Our target was a glutaredoxin domain-containing protein from an unclassified Caudoviricetes phage. The site was a largely helical face with a hydrophobic middle, flanked by charged side chains.

The target's sequence was: MIQIYGIDDCRWCEKTKVLLDTAGKEYSYTQIEDANKQAFMDGFQLVYPDSPRTFPRVTVVVQDPEKFEPVVKLIGGFDEILEEVLHERV

We started from this 82-residue minibinder: MSLLENFLKLAIKLLERARRENGDDKEEELIEKFKELFRKDLKDALEFIRRLQRTVDDEEAEEIIEIIITLFERYIRKKKKN

Every structure and every change in binding I describe was computed, and none was checked by experiment.

The binder met the site with two helices. On helix 1, L3, L10 and L14 covered target L86, H87, L19, A23 and T22, while N6 and R17 supplied hydrogen bonds. On helix 4, I67, T70 and L71 lay over target K15, V18, F78, L82 and L86, with salt bridges at either end. Each design was made from the best one so far, which I'll call the parent.

We began with Y75→F, which was predicted to be indistinguishable from the parent. Neither ring held a steady contact with the target from this spot on helix 4, so the tyrosine hydroxyl presumably had little to contribute. The parent stayed.

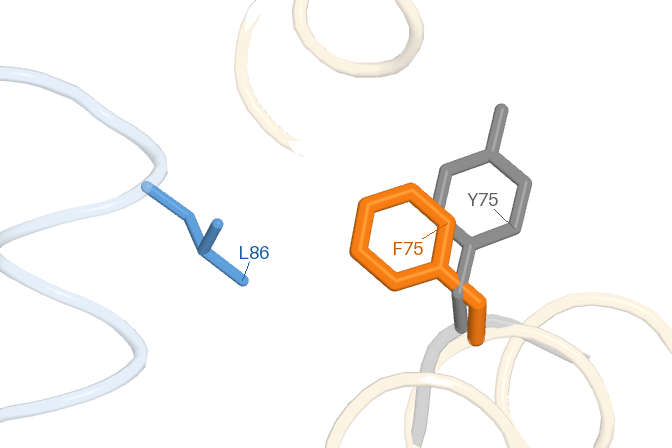
Y75→F near target L86, with the old side chain in gray, the new one in orange and target residues in blue. Here and below, any dashes link polar atoms that lie close in one sampled model; some don't hold up in repeat predictions, and the text doesn't count them.

The design with G23→E and K81→A behaved in the model as the parent's equal. Binder position 23 sat in a loop and 81 on helix 4, and neither engaged the target before or after. We kept neither mutation.

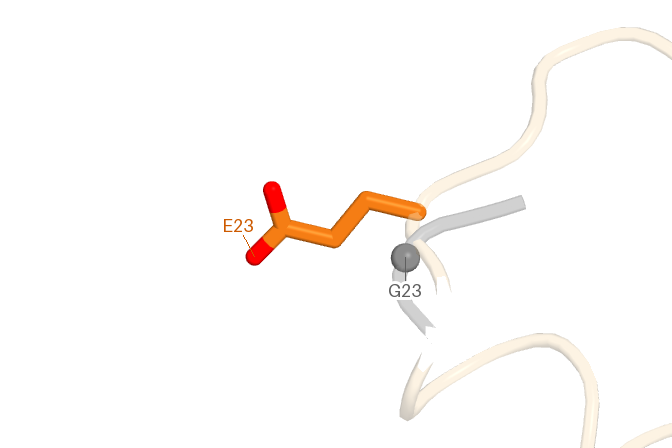
G23→E, with no target residue close enough to be drawn.

Next came E62→R with E63→I: a far better predicted binder. On helix 4, E63 had only grazed target K15, whereas isoleucine settled against it, plausibly because a lysine's long carbon stem offers a nonpolar surface. R62 merely brushed target R11, where E62 had made no lasting contact. Nearby, binder E59 gained a salt bridge to target R11, I64 reached target V18, and I67 reached target L19. The mutations arrived together, so neither could take sole credit. This design became the parent.

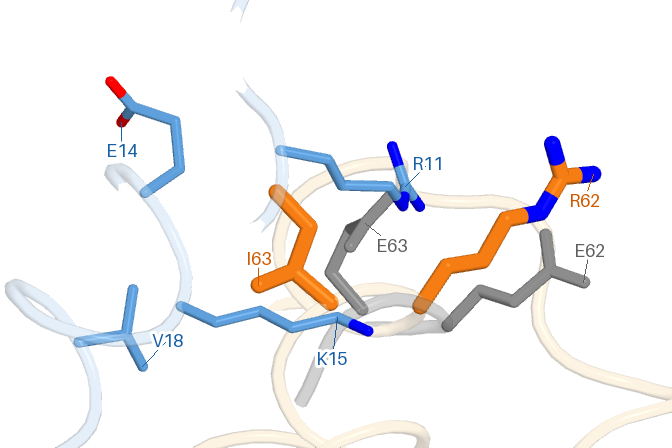
E63→I and E62→R with target R11, E14, K15 and V18.

For E59→D with L71→K, the computed effect was a severe impairment. The shorter aspartate lost the salt bridge to target R11. Farther along helix 4, L71 had rested on target L82 and L86; lysine kept L82 and paired with target E83, but left L86. The binder shifted, and its R17 lost the hydrogen bond to target T22. A shortened reach, a charge in a hydrophobic patch, or both could have been responsible. We dropped the pair.

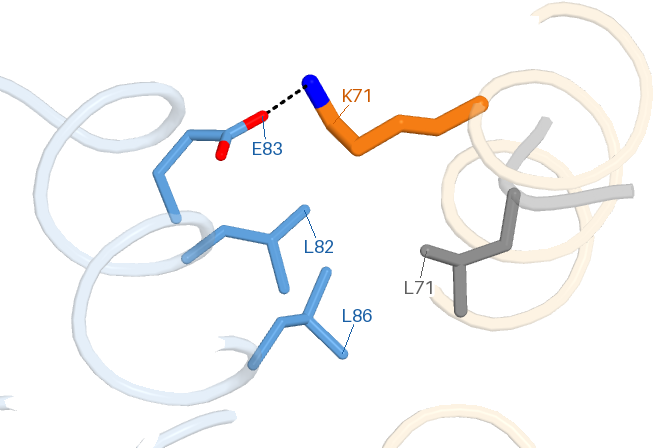
L71→K with target L82, E83 and L86, the old binder laid onto the new pose.

As a variant of the parent, L3→Q with R17→T was predicted to bind much more weakly. These sat at opposite ends of helix 1. Glutamine hydrogen-bonded to target H87 but gave up leucine's contact with target L86, and threonine hardly reached target T22, to which arginine had hydrogen-bonded. Binder N6 also let go of target E88. The helix seemed to have loosened at both ends, and the parent stood.

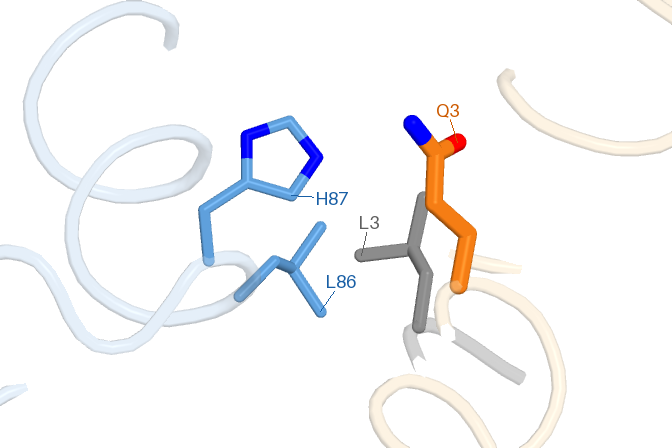
L3→Q with target L86 and H87.

We then came to L10→K, flagged as probably far looser than the parent. From the middle of helix 1, leucine had nestled against target L19 and A23. Lysine lay against target T22 instead, and the pose moved, taking binder L3 and N6 away from target L86. The likely trouble was a charge on a nonpolar surface with no partner for it. It was not kept.

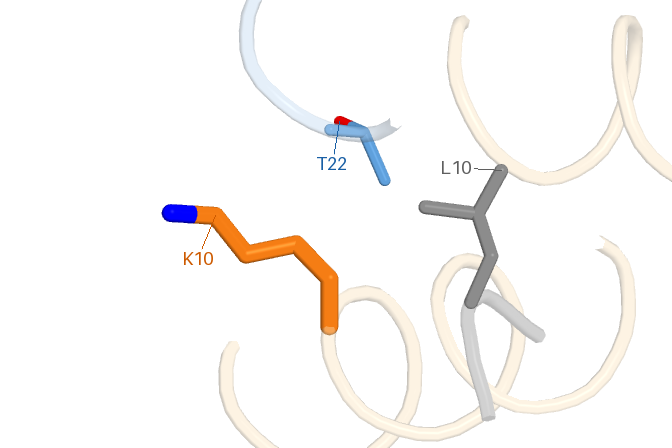
L10→K with target T22, the old binder laid onto the new pose.

The T70→L variant behaved, by prediction, just like the parent. Threonine on helix 4 had leaned on target F78, and leucine added target W12. Aromatic rings are reasonable neighbors for leucine, but the extra contact brought no evident gain, so threonine stayed.

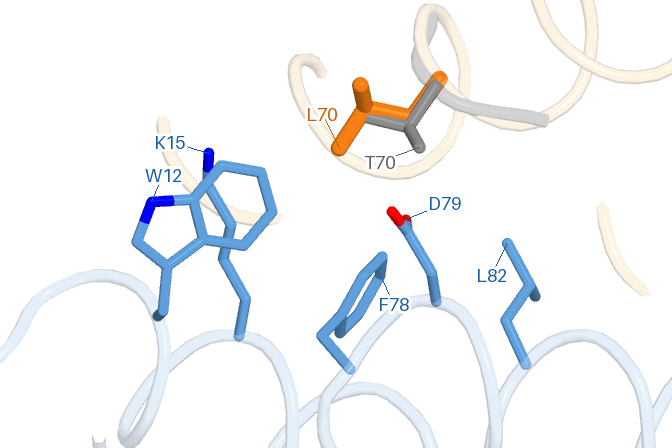
T70→L with target W12, K15, F78, D79 and L82.

L14→F with K78→D: a much worse binder in the model. On helix 1, phenylalanine spread from leucine's contact with target T22 onto L19 and A23, while binder L10 lost target L19. On helix 4, a salt bridge to target E83 gave way to an acid facing an acid. Repulsion was a natural suspect, although the bulky ring may also have disturbed the fit. We discarded both.

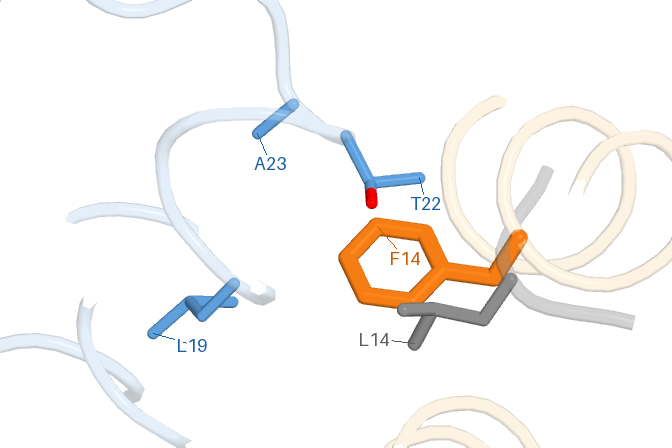
L14→F with target L19, T22 and A23.

For I67→V, the prediction was an improvement. Isoleucine, in the middle of helix 4, had touched target K15, V18, L19 and F78; valine kept only K15 and V18. But binder I63 now also lay against target R11 and E14, and T70 reached target W12. Other contacts went, including binder L10 with target L19, L71 with target L86, and R74's salt bridge to target E83. My inference is that removing one carbon let this stretch of helix seat more comfortably. This became the new parent.

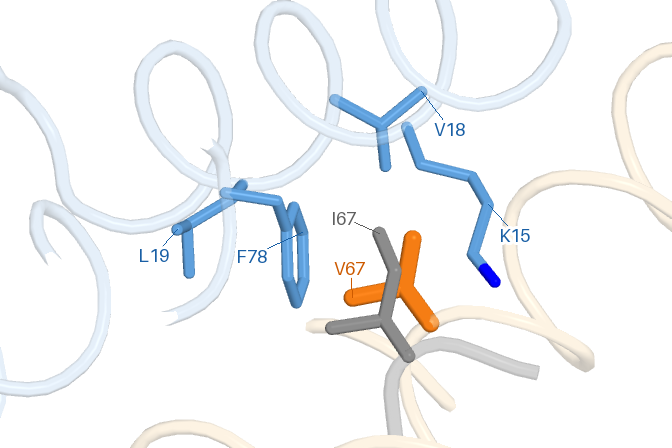
I67→V with target K15, V18, L19 and F78.

As a variant of that parent, M1→R was expected to bind equally well. At the binder's N-terminus, both side chains only skimmed target E88. Arginine offered the opposite charge but formed no salt bridge, and we left it behind.

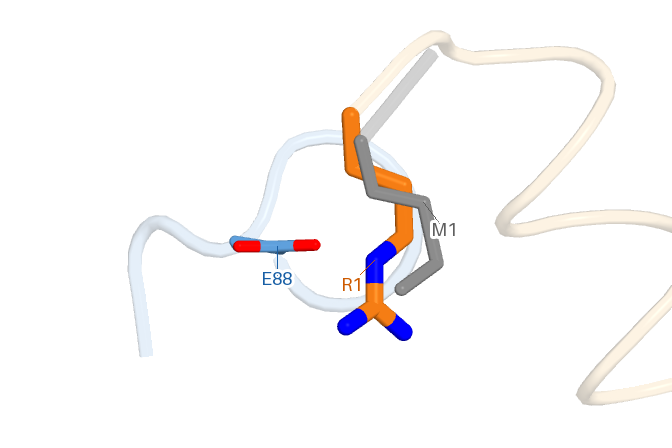
M1→R with target E88.

N6→V was flagged as probably much looser than the parent. Asparagine on helix 1 had hydrogen-bonded to target E88 and to the backbone of target L86. Valine's side chain can do neither, and it made only glancing contact with target L19, T22 and L86. Binder L3, L10 and L14 also lost contacts, suggesting that the asparagine had helped position the whole helix. The parent kept N6.

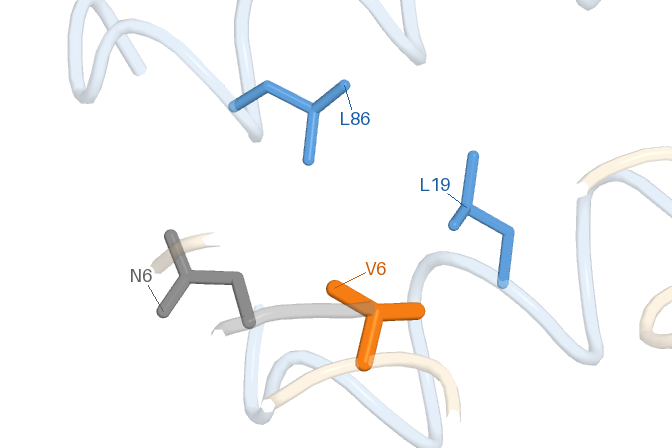
N6→V with target L19 and L86, the old binder laid onto the new pose.

Combining N6→V with F7→A gave what behaved in the model as a badly compromised binder. The same hydrogen bonds disappeared, alanine lost phenylalanine's faint touch on target L86, and the pose shifted. Trimming the neighbor did not rescue valine, and since N6→V had already done such damage alone, we learned little about binder position 7. Neither went forward.

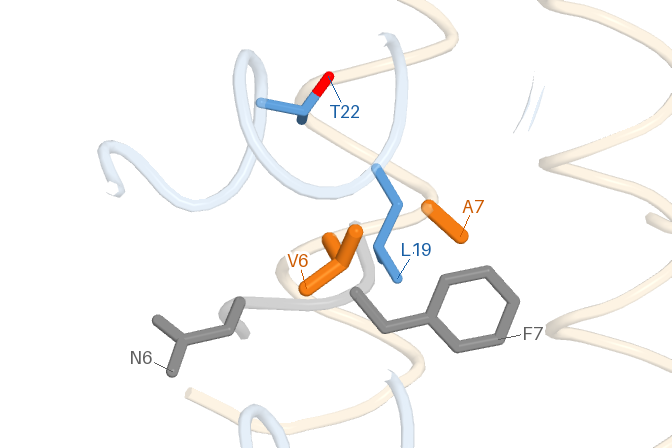
N6→V and F7→A with target L19 and T22, the old binder laid onto the new pose.

V67→M with T70→V: a far worse binder, as computed. Methionine regained target L19 and F78, which isoleucine had once touched, while binder I63 came away from target R11 and E14. Valine at 70 kept target W12 but lost F78 and the hydrogen bond that threonine made to target K15 in this parent. That fitted a preference for a small residue at 67, though the missing hydroxyl could also have mattered. The parent was unchanged.

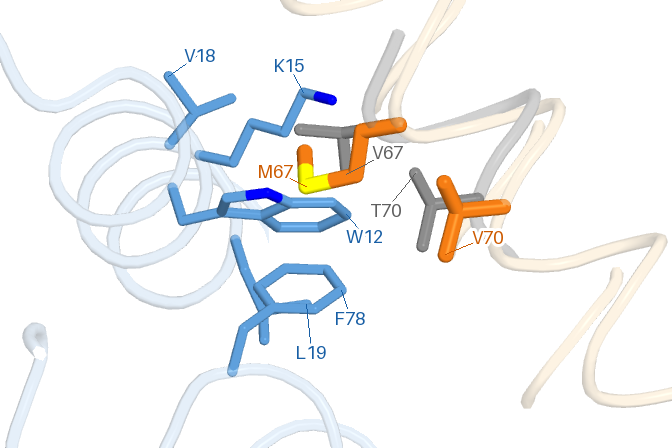
V67→M and T70→V with target W12, K15, V18, L19 and F78.

For L14→V with R74→F, the modelled effect was a large impairment. Valine still met target T22, as leucine had. On helix 4, phenylalanine kept target D79 and L82 and added E83 and L86, but forfeited arginine's salt bridge to D79. A nonpolar ring between acids seemed a poor exchange, although the smaller residue on helix 1 may have shared the cost. We kept neither.

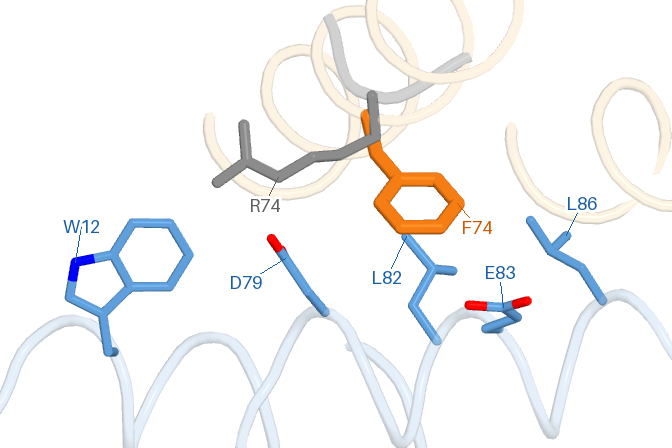
R74→F with target W12, D79, L82, E83 and L86.

As a variant of the parent, E66→D was predicted to be equally effective. The shorter acid on helix 4 kept the salt bridge to target R11 and added one to K15, while binder E59 and I63 lost touch with R11. The gains and losses may have cancelled, and glutamate remained.

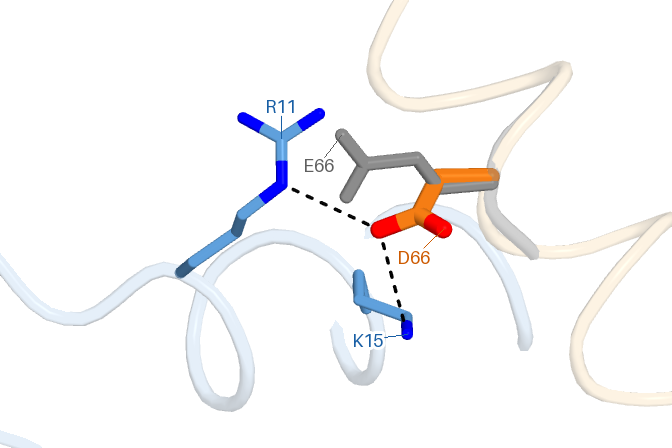
E66→D with target R11 and K15.

L3→F with L71→V was flagged as probably far looser than the parent. Phenylalanine kept target L86 but traded H87 for A23 and V85. Valine only brushed target L19 and L82, where leucine had sat firmly on L82. Both positions stayed hydrophobic, so size and shape probably mattered, though we couldn't tell at which one. The pair was set aside.

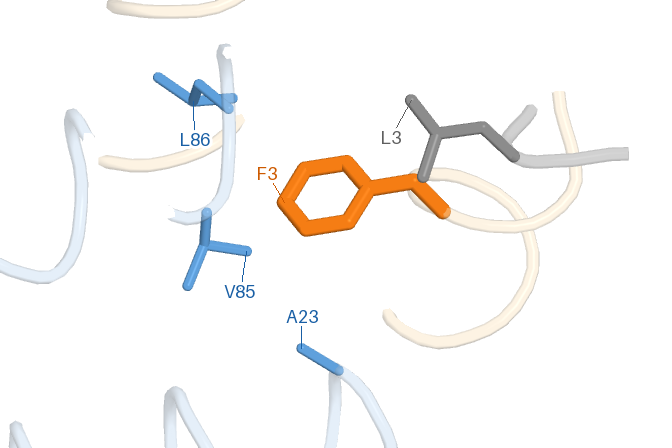
L3→F with target A23, V85 and L86, the old binder laid onto the new pose.

The L10→R variant behaved in the prediction as a severely compromised binder. Arginine replaced leucine's packing against target T22 and A23 with a hydrogen bond to T22. As with lysine, the pose shifted and binder L3 and N6 lost their hold on target L86. A long, charged side chain again seemed ill-suited to this spot, and leucine stayed.

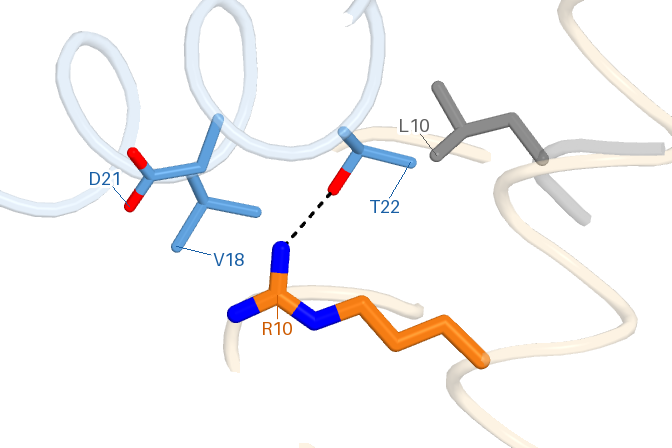
L10→R with target V18, D21 and T22, the old binder laid onto the new pose.

The best design overall therefore carried E62→R, E63→I and I67→V. It was predicted to bind far better than the starting design, with a confidently modelled interface.

Its sequence was: MSLLENFLKLAIKLLERARRENGDDKEEELIEKFKELFRKDLKDALEFIRRLQRTVDDEEARIIIEVIITLFERYIRKKKKN

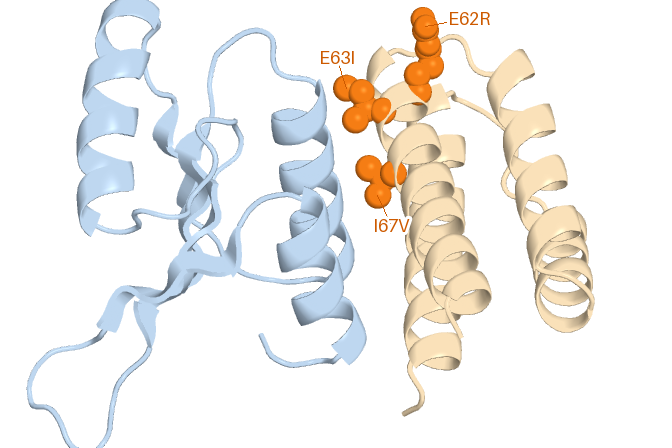
The final complex, with the target in pale blue, the binder in pale orange and the side chains that differ from the start as orange spheres.

So what did this target want? On helix 1, the predictions favored leucine at 10 against target T22 and A23, and asparagine at 6 hydrogen-bonding to target L86 and E88; single mutations made these the clearest cases. They also favored keeping L3 on target L86 and H87, and L14 and R17 on target T22, though those were only changed in pairs.

On helix 4, they favored a compact hydrophobic center: isoleucine at 63, introduced together with R62, along target R11, E14 and K15; I64 and a small valine at 67 over target V18; and L71 on target L82. Binder position 70 accepted threonine or leucine beside target W12 and F78. Around that center they favored complementary charges, with binder acids at 59 and 66 facing target R11, and R74 and K78 facing target D79 and E83.

The things to avoid, by these predictions, were a positive charge at binder position 10 and the loss of hydrogen bonding at 6. Less certainly, they argued against extra bulk at 67, a charged or smaller residue at 71, and stripping the positive charges that faced the target's acidic edge.